# An antibody Fv interface with ribosomal protein bS20

An aspartate on a short loop between two helices marked one edge of the site examined on small ribosomal subunit protein bS20 from Armatimonadota. The binder was an antibody Fv. Every statement about binding here rests on a prediction: structures and outcomes alike were computed, not measured.

Target sequence: MPNIKSVVKDVKKSRANRLRNVAAKSAIKTFVKKARTAIDSGDAGVTGPAVLQAISVIDKAVERGIIHKNAGARRKSRLMRRAHRSQSQQ

Starting design: VH: EVQLQQSGAELVRPGASVKLSCTASGFTITSRYMHWVKQRPEQGLEWIGRIYPRRGDTRYAPKFQDKATITADTSSNTAYLQLSSLTSEDTAVYYCTRQALFFGGTFDYWGQGTTLTVSS VL: DIQMTQTTSSLSASLGDRVTISCRASQDISKLLNWYQQKPDGTVKLLIYYTNYLESGVPSRFSGSGSGTDYSLTISNLEQEDIATYFCQQWGSDPLTFGGGTKVEIK

Here is the predicted structure of the unmutated complex.
Amino acid sequence: MPNIKSVVKDVKKSRANRLRNVAAKSAIKTFVKKARTAIDSGDAGVTGPAVLQAISVIDKAVERGIIHKNAGARRKSRLMRRAHRSQSQQ
Amino acid sequence: EVQLQQSGAELVRPGASVKLSCTASGFTITSRYMHWVKQRPEQGLEWIGRIYPRRGDTRYAPKFQDKATITADTSSNTAYLQLSSLTSEDTAVYYCTRQALFFGGTFDYWGQGTTLTVSS
Amino acid sequence: DIQMTQTTSSLSASLGDRVTISCRASQDISKLLNWYQQKPDGTVKLLIYYTNYLESGVPSRFSGSGSGTDYSLTISNLEQEDIATYFCQQWGSDPLTFGGGTKVEIK
Repeated sequence: MPNIKSVVKDVKKSRANRLRNVAAKSAIKTFVKKARTAIDSGDAGVTGPAVLQAISVIDKAVERGIIHKNAGARRKSRLMRRAHRSQSQQ
Repeated sequence: EVQLQQSGAELVRPGASVKLSCTASGFTITSRYMHWVKQRPEQGLEWIGRIYPRRGDTRYAPKFQDKATITADTSSNTAYLQLSSLTSEDTAVYYCTRQALFFGGTFDYWGQGTTLTVSS
Repeated sequence: DIQMTQTTSSLSASLGDRVTISCRASQDISKLLNWYQQKPDGTVKLLIYYTNYLESGVPSRFSGSGSGTDYSLTISNLEQEDIATYFCQQWGSDPLTFGGGTKVEIK
């Protein structure tokens, strides 16, 4: 029978990990949305910082193992393609 | 189609000033950083500075702080580079460039270049 | 100021060769690194931005890699149209700075 303190510690650690993962995924959604809005505005003064920040959030999530590196690469690639389409339109 | 059309070659004497132009088509420069880059064969590419025409904000490399003045006219969609107190060191090709929308410091379109020759 | 160094100023290679061009920054630039191609007629184009993202219309034989201070551009299958000078450029801090360029020629 596992040690009760060890089981309690494992439950606390697992719960903290789930909360951290949810927060990180929510941050990705938030900053990707901000970057997309900035891209659609056509204003370089706001777009560069917003895109770089979204990339940083995605990269940190990949480093922490919250999302797979392939998922991170896909998200960054979609963001870059959107930026490119926006440049072509104006 | 995005284009940056630069003014023609200049031959000027030492001590004079010159104003080079870069007219954009296919986009409006108002919400884009516009940059100028100097090229000499022995010195390679050197960043001169940039302007954000919506606000008129400029930033220069320290080497060009007292040499170059970058301006823009949003009504003509044109950026300008003025060079003062010309010397033989100013003989070069000058490029205007557009900063990419989604990244700072990234030049996604370049003008054809303007050759400046400073000669007595 | 961040100094960018391309130690190879020119190289010659055969059609179809794999060519790698190196670029070193004097300090960590956190992948804020671009590559440009200048054709012999003076025309300059963006090839790669943020270390490894290809600009639209750039052939897939071009690739970039690196981190920290060490970066590279690779042409996997050299073609005649790739005769040009290649410049790296950092945007980690102002002033923006370029490498000295690497001229690629076909044997």

Numbering runs sequentially along each chain, not by an antibody convention. Binder residues are labelled heavy-chain or light-chain, and all others belong to the target.

In the starting model, heavy-chain Y52 and R54 met the loop aspartate, D43. Heavy-chain L101, F102 and F103 in CDR-H3 spanned the loop and neighbouring helices, while light-chain Y50 and Y53 rested on I55 and M80. Each mutant was made from and compared with the baseline, the best design up to that point.

## The D43 loop and the target's C-terminus

With heavy-chain Y52I, engagement with the target was predicted to be impaired. This CDR-H2 tyrosine had hydrogen-bonded to D43 and lain against G45, whereas the mutant could not be placed reliably. Isoleucine lacks both the hydroxyl and the flat ring, and either loss may have mattered. The baseline stood.

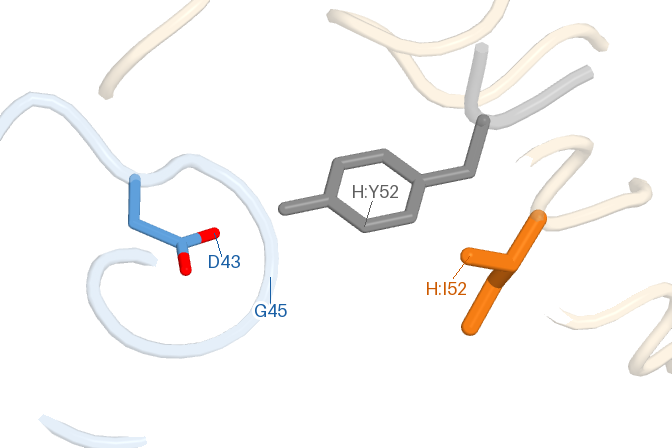
Heavy-chain Y52I near D43 and G45, with the old side chain in gray, the new one in orange and target residues in blue. These views use one predicted model apiece and draw its polar contacts as dashes; only those that persist from model to model count as bonds in the text.

With heavy-chain R32I and Y52N plus light-chain S56T, predicted affinity fell, and the set was dropped. The CDR-H1 arginine had only grazed A44, Q87 and Q90, and the CDR-L2 serine H84. No dependable model of the complex emerged. Losing the tyrosine was a plausible cause, although the other replacements may have contributed.

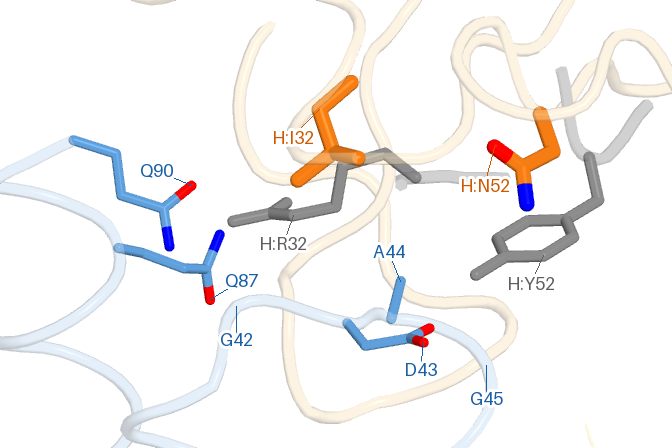
Heavy-chain Y52N and R32I, with G42 to G45, Q87 and Q90.

Heavy-chain F27R left the computed stability of the complex about unchanged and was not kept. In CDR-H1, phenylalanine had brushed Q90, while arginine lay against it and hydrogen-bonded to the backbone of S88 and Q90. Bonds to a possibly mobile chain end may have been worth little.

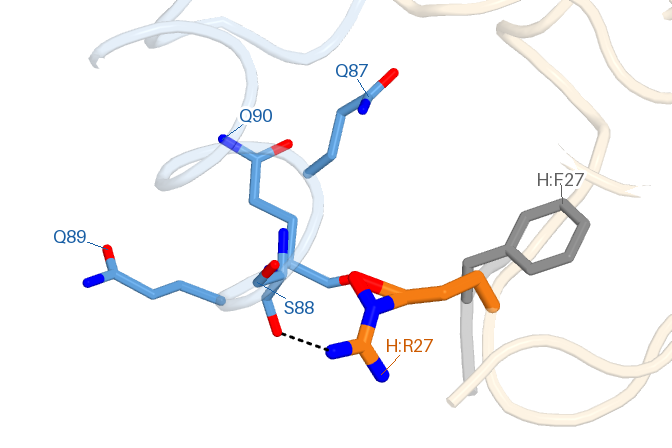
Heavy-chain F27R beside Q87, S88, Q89 and Q90.

When the binder took on heavy-chain G26M, Y52K and A100R, its predicted engagement was severely impaired, and the mutant was discarded. The CDR-H1 glycine and CDR-H3 alanine had scarcely reached Q90 and Q87, respectively. Both became bulky as the tyrosine partner of D43 was removed, but no trustworthy binding geometry resulted and the effects could not be separated.

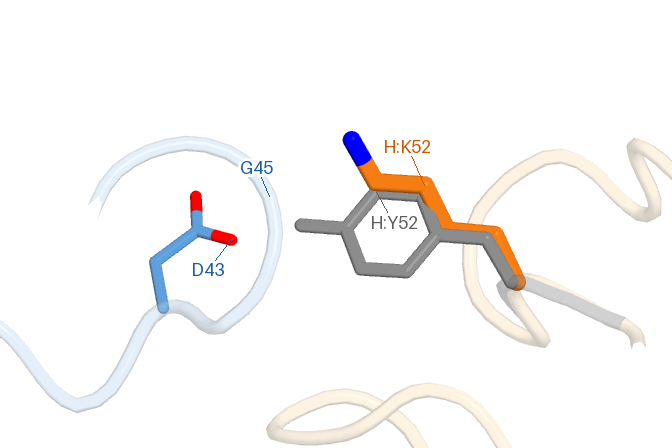
Heavy-chain Y52K near D43 and G45, with the mutant laid onto the earlier design's pose.

## The helical face around I55 and M80

With light-chain Y50M, modelled affinity fell, so the tyrosine stayed. Its ring, in CDR-L2, had rested on I55, and the mutant's placement was uncertain. A flexible nonpolar side chain was apparently not enough here.

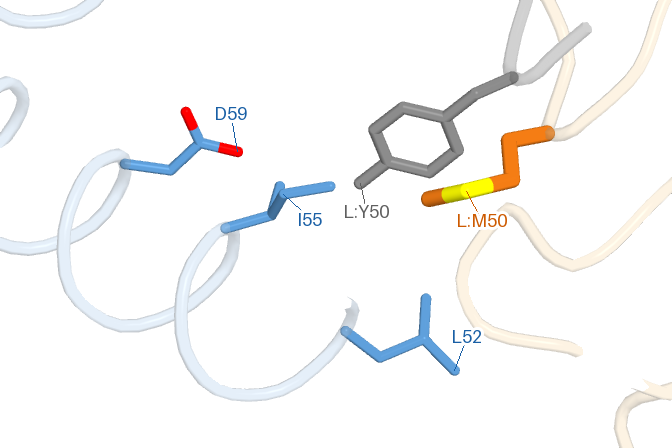
Light-chain Y50M with L52, I55 and D59.

Light-chain Y49K was predicted to destabilize the complex and was rejected. This framework tyrosine had made only glancing contact with M80, and the mutant found no convincing orientation. A charge may have been unwelcome beside methionine, though so slight a contact did not fully explain the loss.

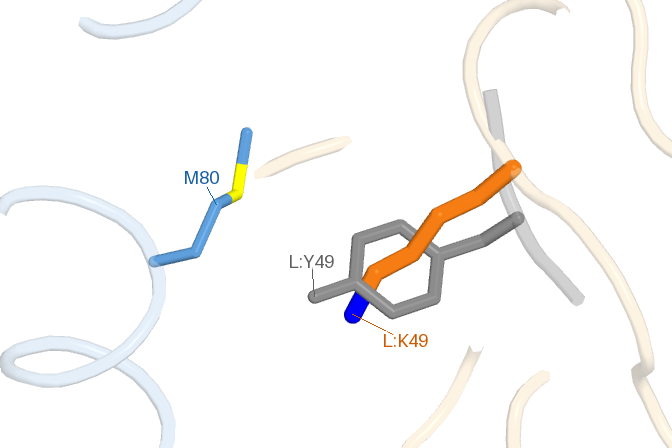
Light-chain Y49K beside M80.

With heavy-chain F102Y, engagement was expected to be enhanced, and the mutant became the baseline. The CDR-H3 phenylalanine had contacted V51, M80, A83 and Q87, whereas tyrosine lay against A83, H84 and Q87. Its hydroxyl may have suited these more polar neighbours. Elsewhere, heavy-chain Y33 reached G45 and heavy-chain D108 gained a hydrogen bond to Q87.

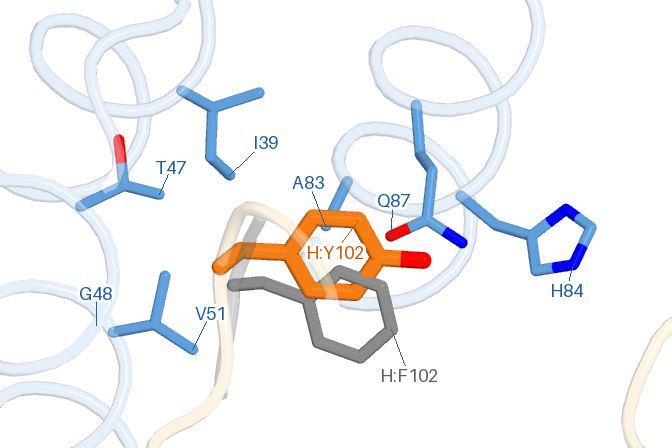
Heavy-chain F102Y among target residues including V51, A83, H84 and Q87.

With light-chain Y53F, predicted affinity stayed about where it was, and the baseline was retained. The CDR-L2 ring kept M80 and added R81 and H84 as the binder shifted. Heavy-chain Y102 traded H84 for I39, S86 and a hydrogen bond to Q90, while heavy-chain S31 lost its backbone bond with A44 and heavy-chain F103 left V51. Gains and losses appeared to cancel.

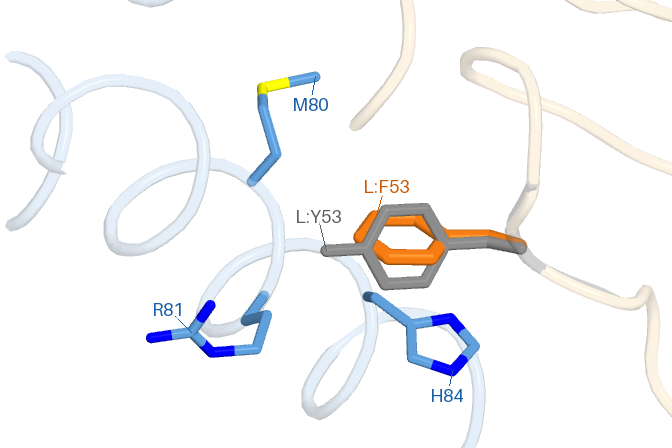
Light-chain Y53F near M80, R81 and H84, with the old binder laid onto the new pose.

Light-chain Y50K destabilized the modelled complex and was set aside. It removed the ring that had covered I55, and no reliable arrangement was found. Lysine might in principle have paired with nearby D59, but like methionine it seemed a poor substitute for tyrosine.

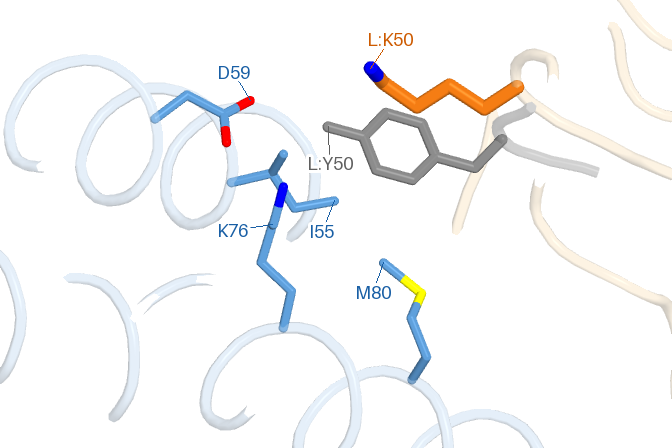
Light-chain Y50K with I55, D59, K76 and M80.

## The surface between I39 and Q87, and the interface rim

Once the binder took on heavy-chain L101F, its predicted engagement was enhanced, and the replacement was carried forward. In CDR-H3, leucine had touched G42, D43, A44 and Q87, with a backbone hydrogen bond to Q87. Phenylalanine gave up that bond and D43 but added I39, T47 and Q90, suggesting that it better filled the space between the helices. Heavy-chain Y52 gained hydrogen bonds to the A44 and G45 backbone, and heavy-chain R32 met Q87. Against this, heavy-chain S31 and Y33 lost contacts with A44, as did heavy-chain Y102 with Q87.

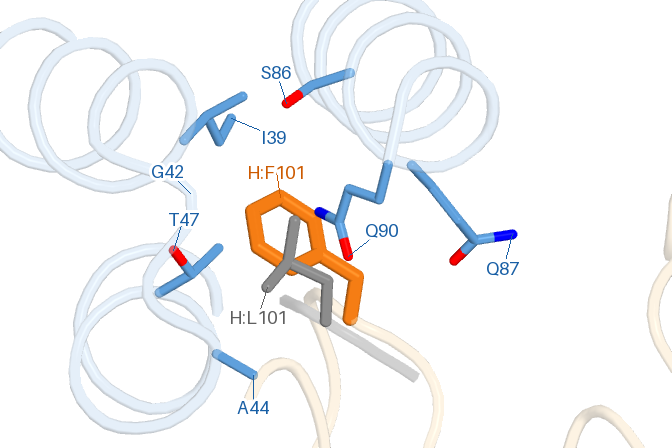
Heavy-chain L101F with I39, G42, A44, T47, S86, Q87 and Q90.

With light-chain K31R, computed affinity was roughly unchanged, so lysine remained. That CDR-L1 residue had made no lasting contact, whereas arginine formed a salt bridge with D59, and heavy-chain F101 lost Q90. The new ion pair may only have repaid the cost of displacing water.

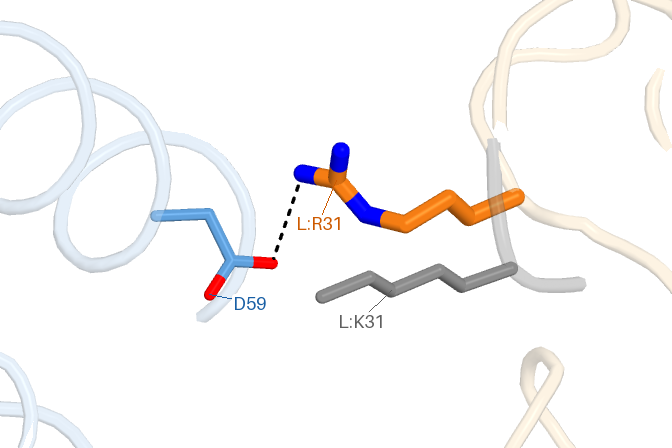
Light-chain K31R beside D59.

Heavy-chain G26A left the complex about as stable in the prediction and was not adopted. Neither residue made steady contact from this CDR-H1 position, so the added methyl group presumably had nothing to engage.

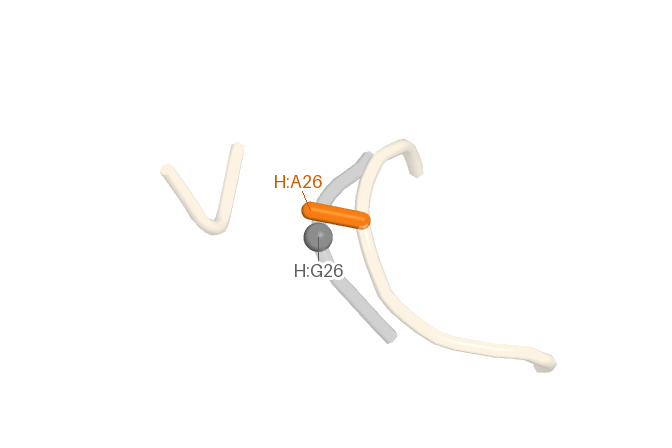
Heavy-chain G26A, with no target residue close enough to be drawn.

With heavy-chain F101V, engagement was expected to be greatly impaired, and phenylalanine was kept. Of the ring's packing partners, valine retained only T47, although its backbone hydrogen-bonded to G48 and Q87, and heavy-chain D108 also bonded to Q87. At the loop, heavy-chain Y52 lost its bond to A44, heavy-chain R54 its packing against D43 and heavy-chain R55 its salt bridge with D43. Together with the leucine result, this suggested that bulk here helped seat CDR-H2 as well.

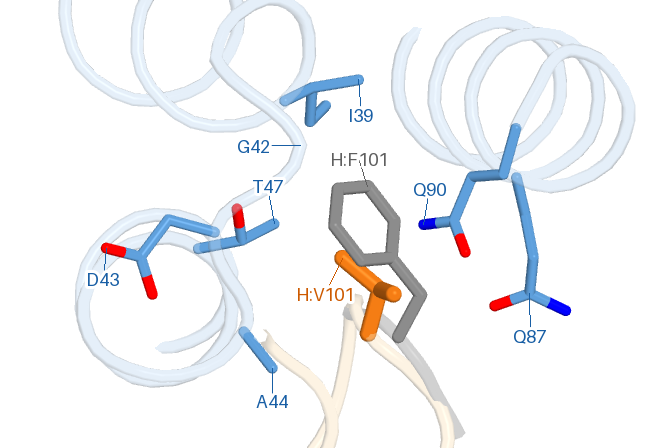
Heavy-chain F101V with I39, G42 to A44, T47, Q87 and Q90.

With heavy-chain Y33K, predicted affinity fell, and the baseline stood. The CDR-H1 tyrosine had only skimmed G45, and lysine made no persistent contact. Light-chain Y49 gained M80, but heavy-chain Y52 lost its bond to the A44 backbone and heavy-chain Y102 lost contact with V51. The ring may have served mainly to position its neighbours.

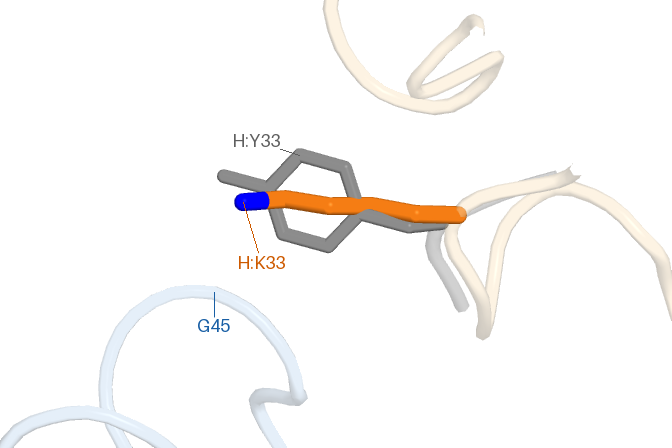
Heavy-chain Y33K beside G45.

Heavy-chain F27I was computed to destabilize the complex and was dropped. Neither side chain held the target steadily, yet heavy-chain R32 lost packing against Q87, heavy-chain Y52 its bond to G45 and heavy-chain R54 packing against D43. Branched isoleucine may have disturbed the shape of CDR-H1. Arginine had been tolerated on an earlier baseline, however, so a ring did not appear strictly necessary.

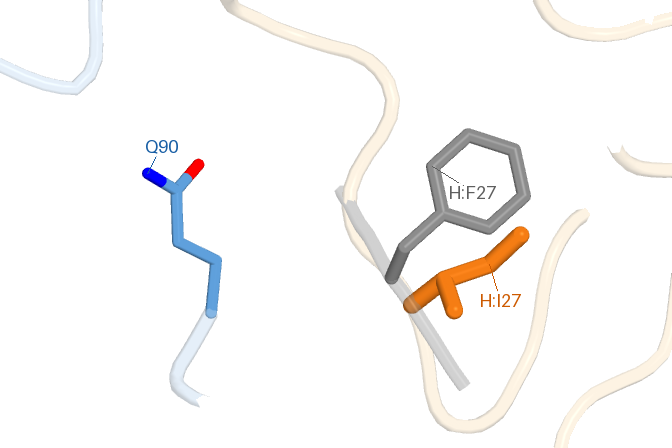
Heavy-chain F27I with Q90.

## The helix from G48 to D59

When the binder took on heavy-chain Q99E with light-chain L32K and W91I, its predicted engagement was greatly enhanced, and all three entered the baseline. The CDR-H3 position made no steady contact before or after, while the CDR-L1 and CDR-L3 positions both stayed against L52. Heavy-chain G104 gained a backbone-to-backbone hydrogen bond with G48, light-chain Y50 reached D59, and heavy-chain Y102 exchanged V51 for Q87. The loops may have settled more closely on the helix, but no single replacement could be credited.

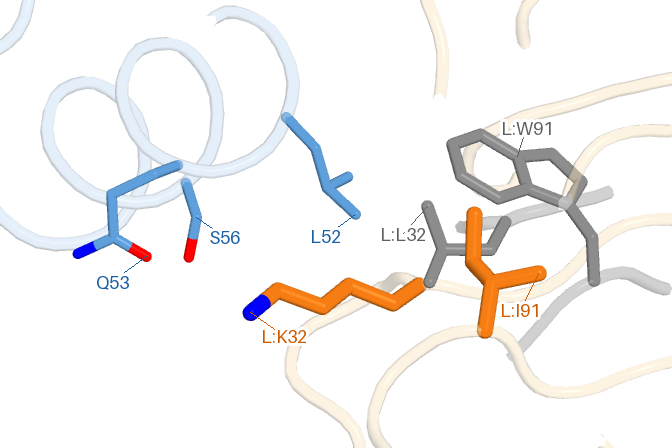
Light-chain L32K and W91I with L52, Q53 and S56.

With heavy-chain F103M, modelled affinity rose, giving a new baseline. The CDR-H3 phenylalanine had contacted V51, L52, I55 and M80, while methionine kept only L52 and M80. The contacts alone did not explain the gain, though a flexible nonpolar side chain may have fitted with less strain.

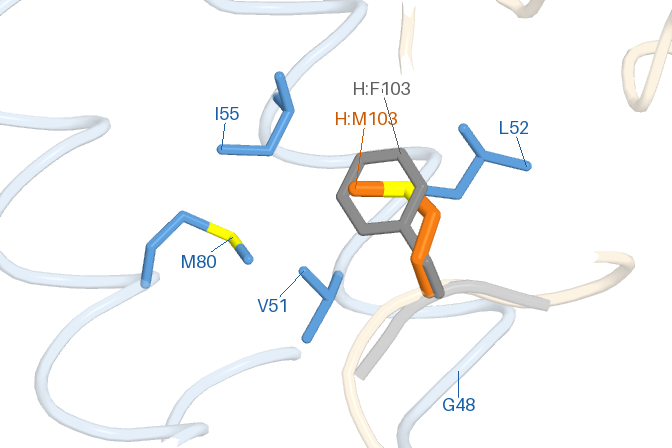
Heavy-chain F103M with G48, V51, L52, I55 and M80.

Light-chain Y50N was predicted to destabilize the complex and was not kept. Tyrosine had lain across L52, I55 and D59 and hydrogen-bonded to D59, whereas asparagine hardly reached them. Taken with methionine and lysine, this pointed to the value of a broad ring with a polar tip.

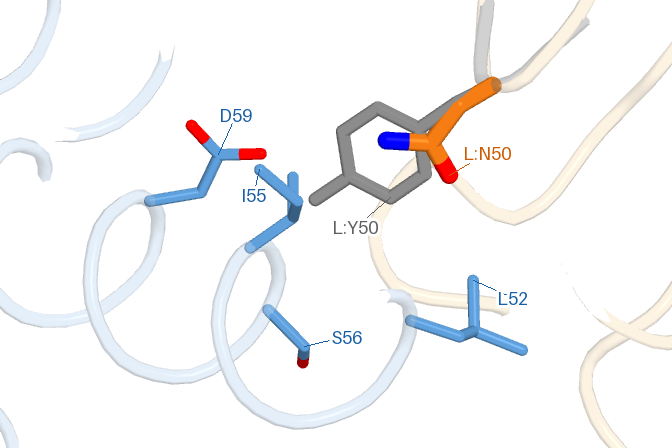
Light-chain Y50N with L52, I55, S56 and D59.

## The whole interface

The best design carried heavy-chain Q99E, L101F, F102Y and F103M with light-chain L32K and W91I. Its predicted binding was far better than that of the starting design, and its interface was modelled with confidence.

Final design: VH: EVQLQQSGAELVRPGASVKLSCTASGFTITSRYMHWVKQRPEQGLEWIGRIYPRRGDTRYAPKFQDKATITADTSSNTAYLQLSSLTSEDTAVYYCTREAFYMGGTFDYWGQGTTLTVSS VL: DIQMTQTTSSLSASLGDRVTISCRASQDISKKLNWYQQKPDGTVKLLIYYTNYLESGVPSRFSGSGSGTDYSLTISNLEQEDIATYFCQQIGSDPLTFGGGTKVEIK

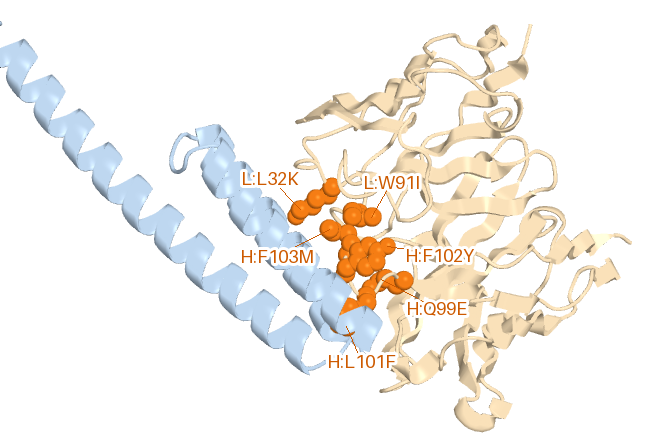
The whole final complex, with the target in pale blue, the binder in pale orange and side chains that differ from the start as orange spheres.

At the target's loop, the predictions favored tyrosine at heavy-chain 52, hydrogen-bonding to D43 and the backbone of A44 and G45. Heavy-chain R54 and R55, which were never varied, supplied salt bridges to D43. Across the helices, they favored a large aromatic residue at heavy-chain 101, tyrosine at heavy-chain 102 against M80, H84 and Q87, and flexible, nonpolar methionine at heavy-chain 103 against L52 and M80. The backbone of heavy-chain F101 and G104 bonded to G48. Tyrosine was preferred at light-chain 50, covering L52 and I55 while bonding to D59. Light-chain K32 and I91, both on L52, were favored as a set with heavy-chain E99.

The predictions argued against shrinking heavy-chain 101, giving up the tyrosines at heavy-chain 52 or light-chain 50, and placing lysine at heavy-chain 33 or light-chain 49 or isoleucine at heavy-chain 27, even where direct contact was slight. Extra polar bonds at the rim brought no clear predicted benefit.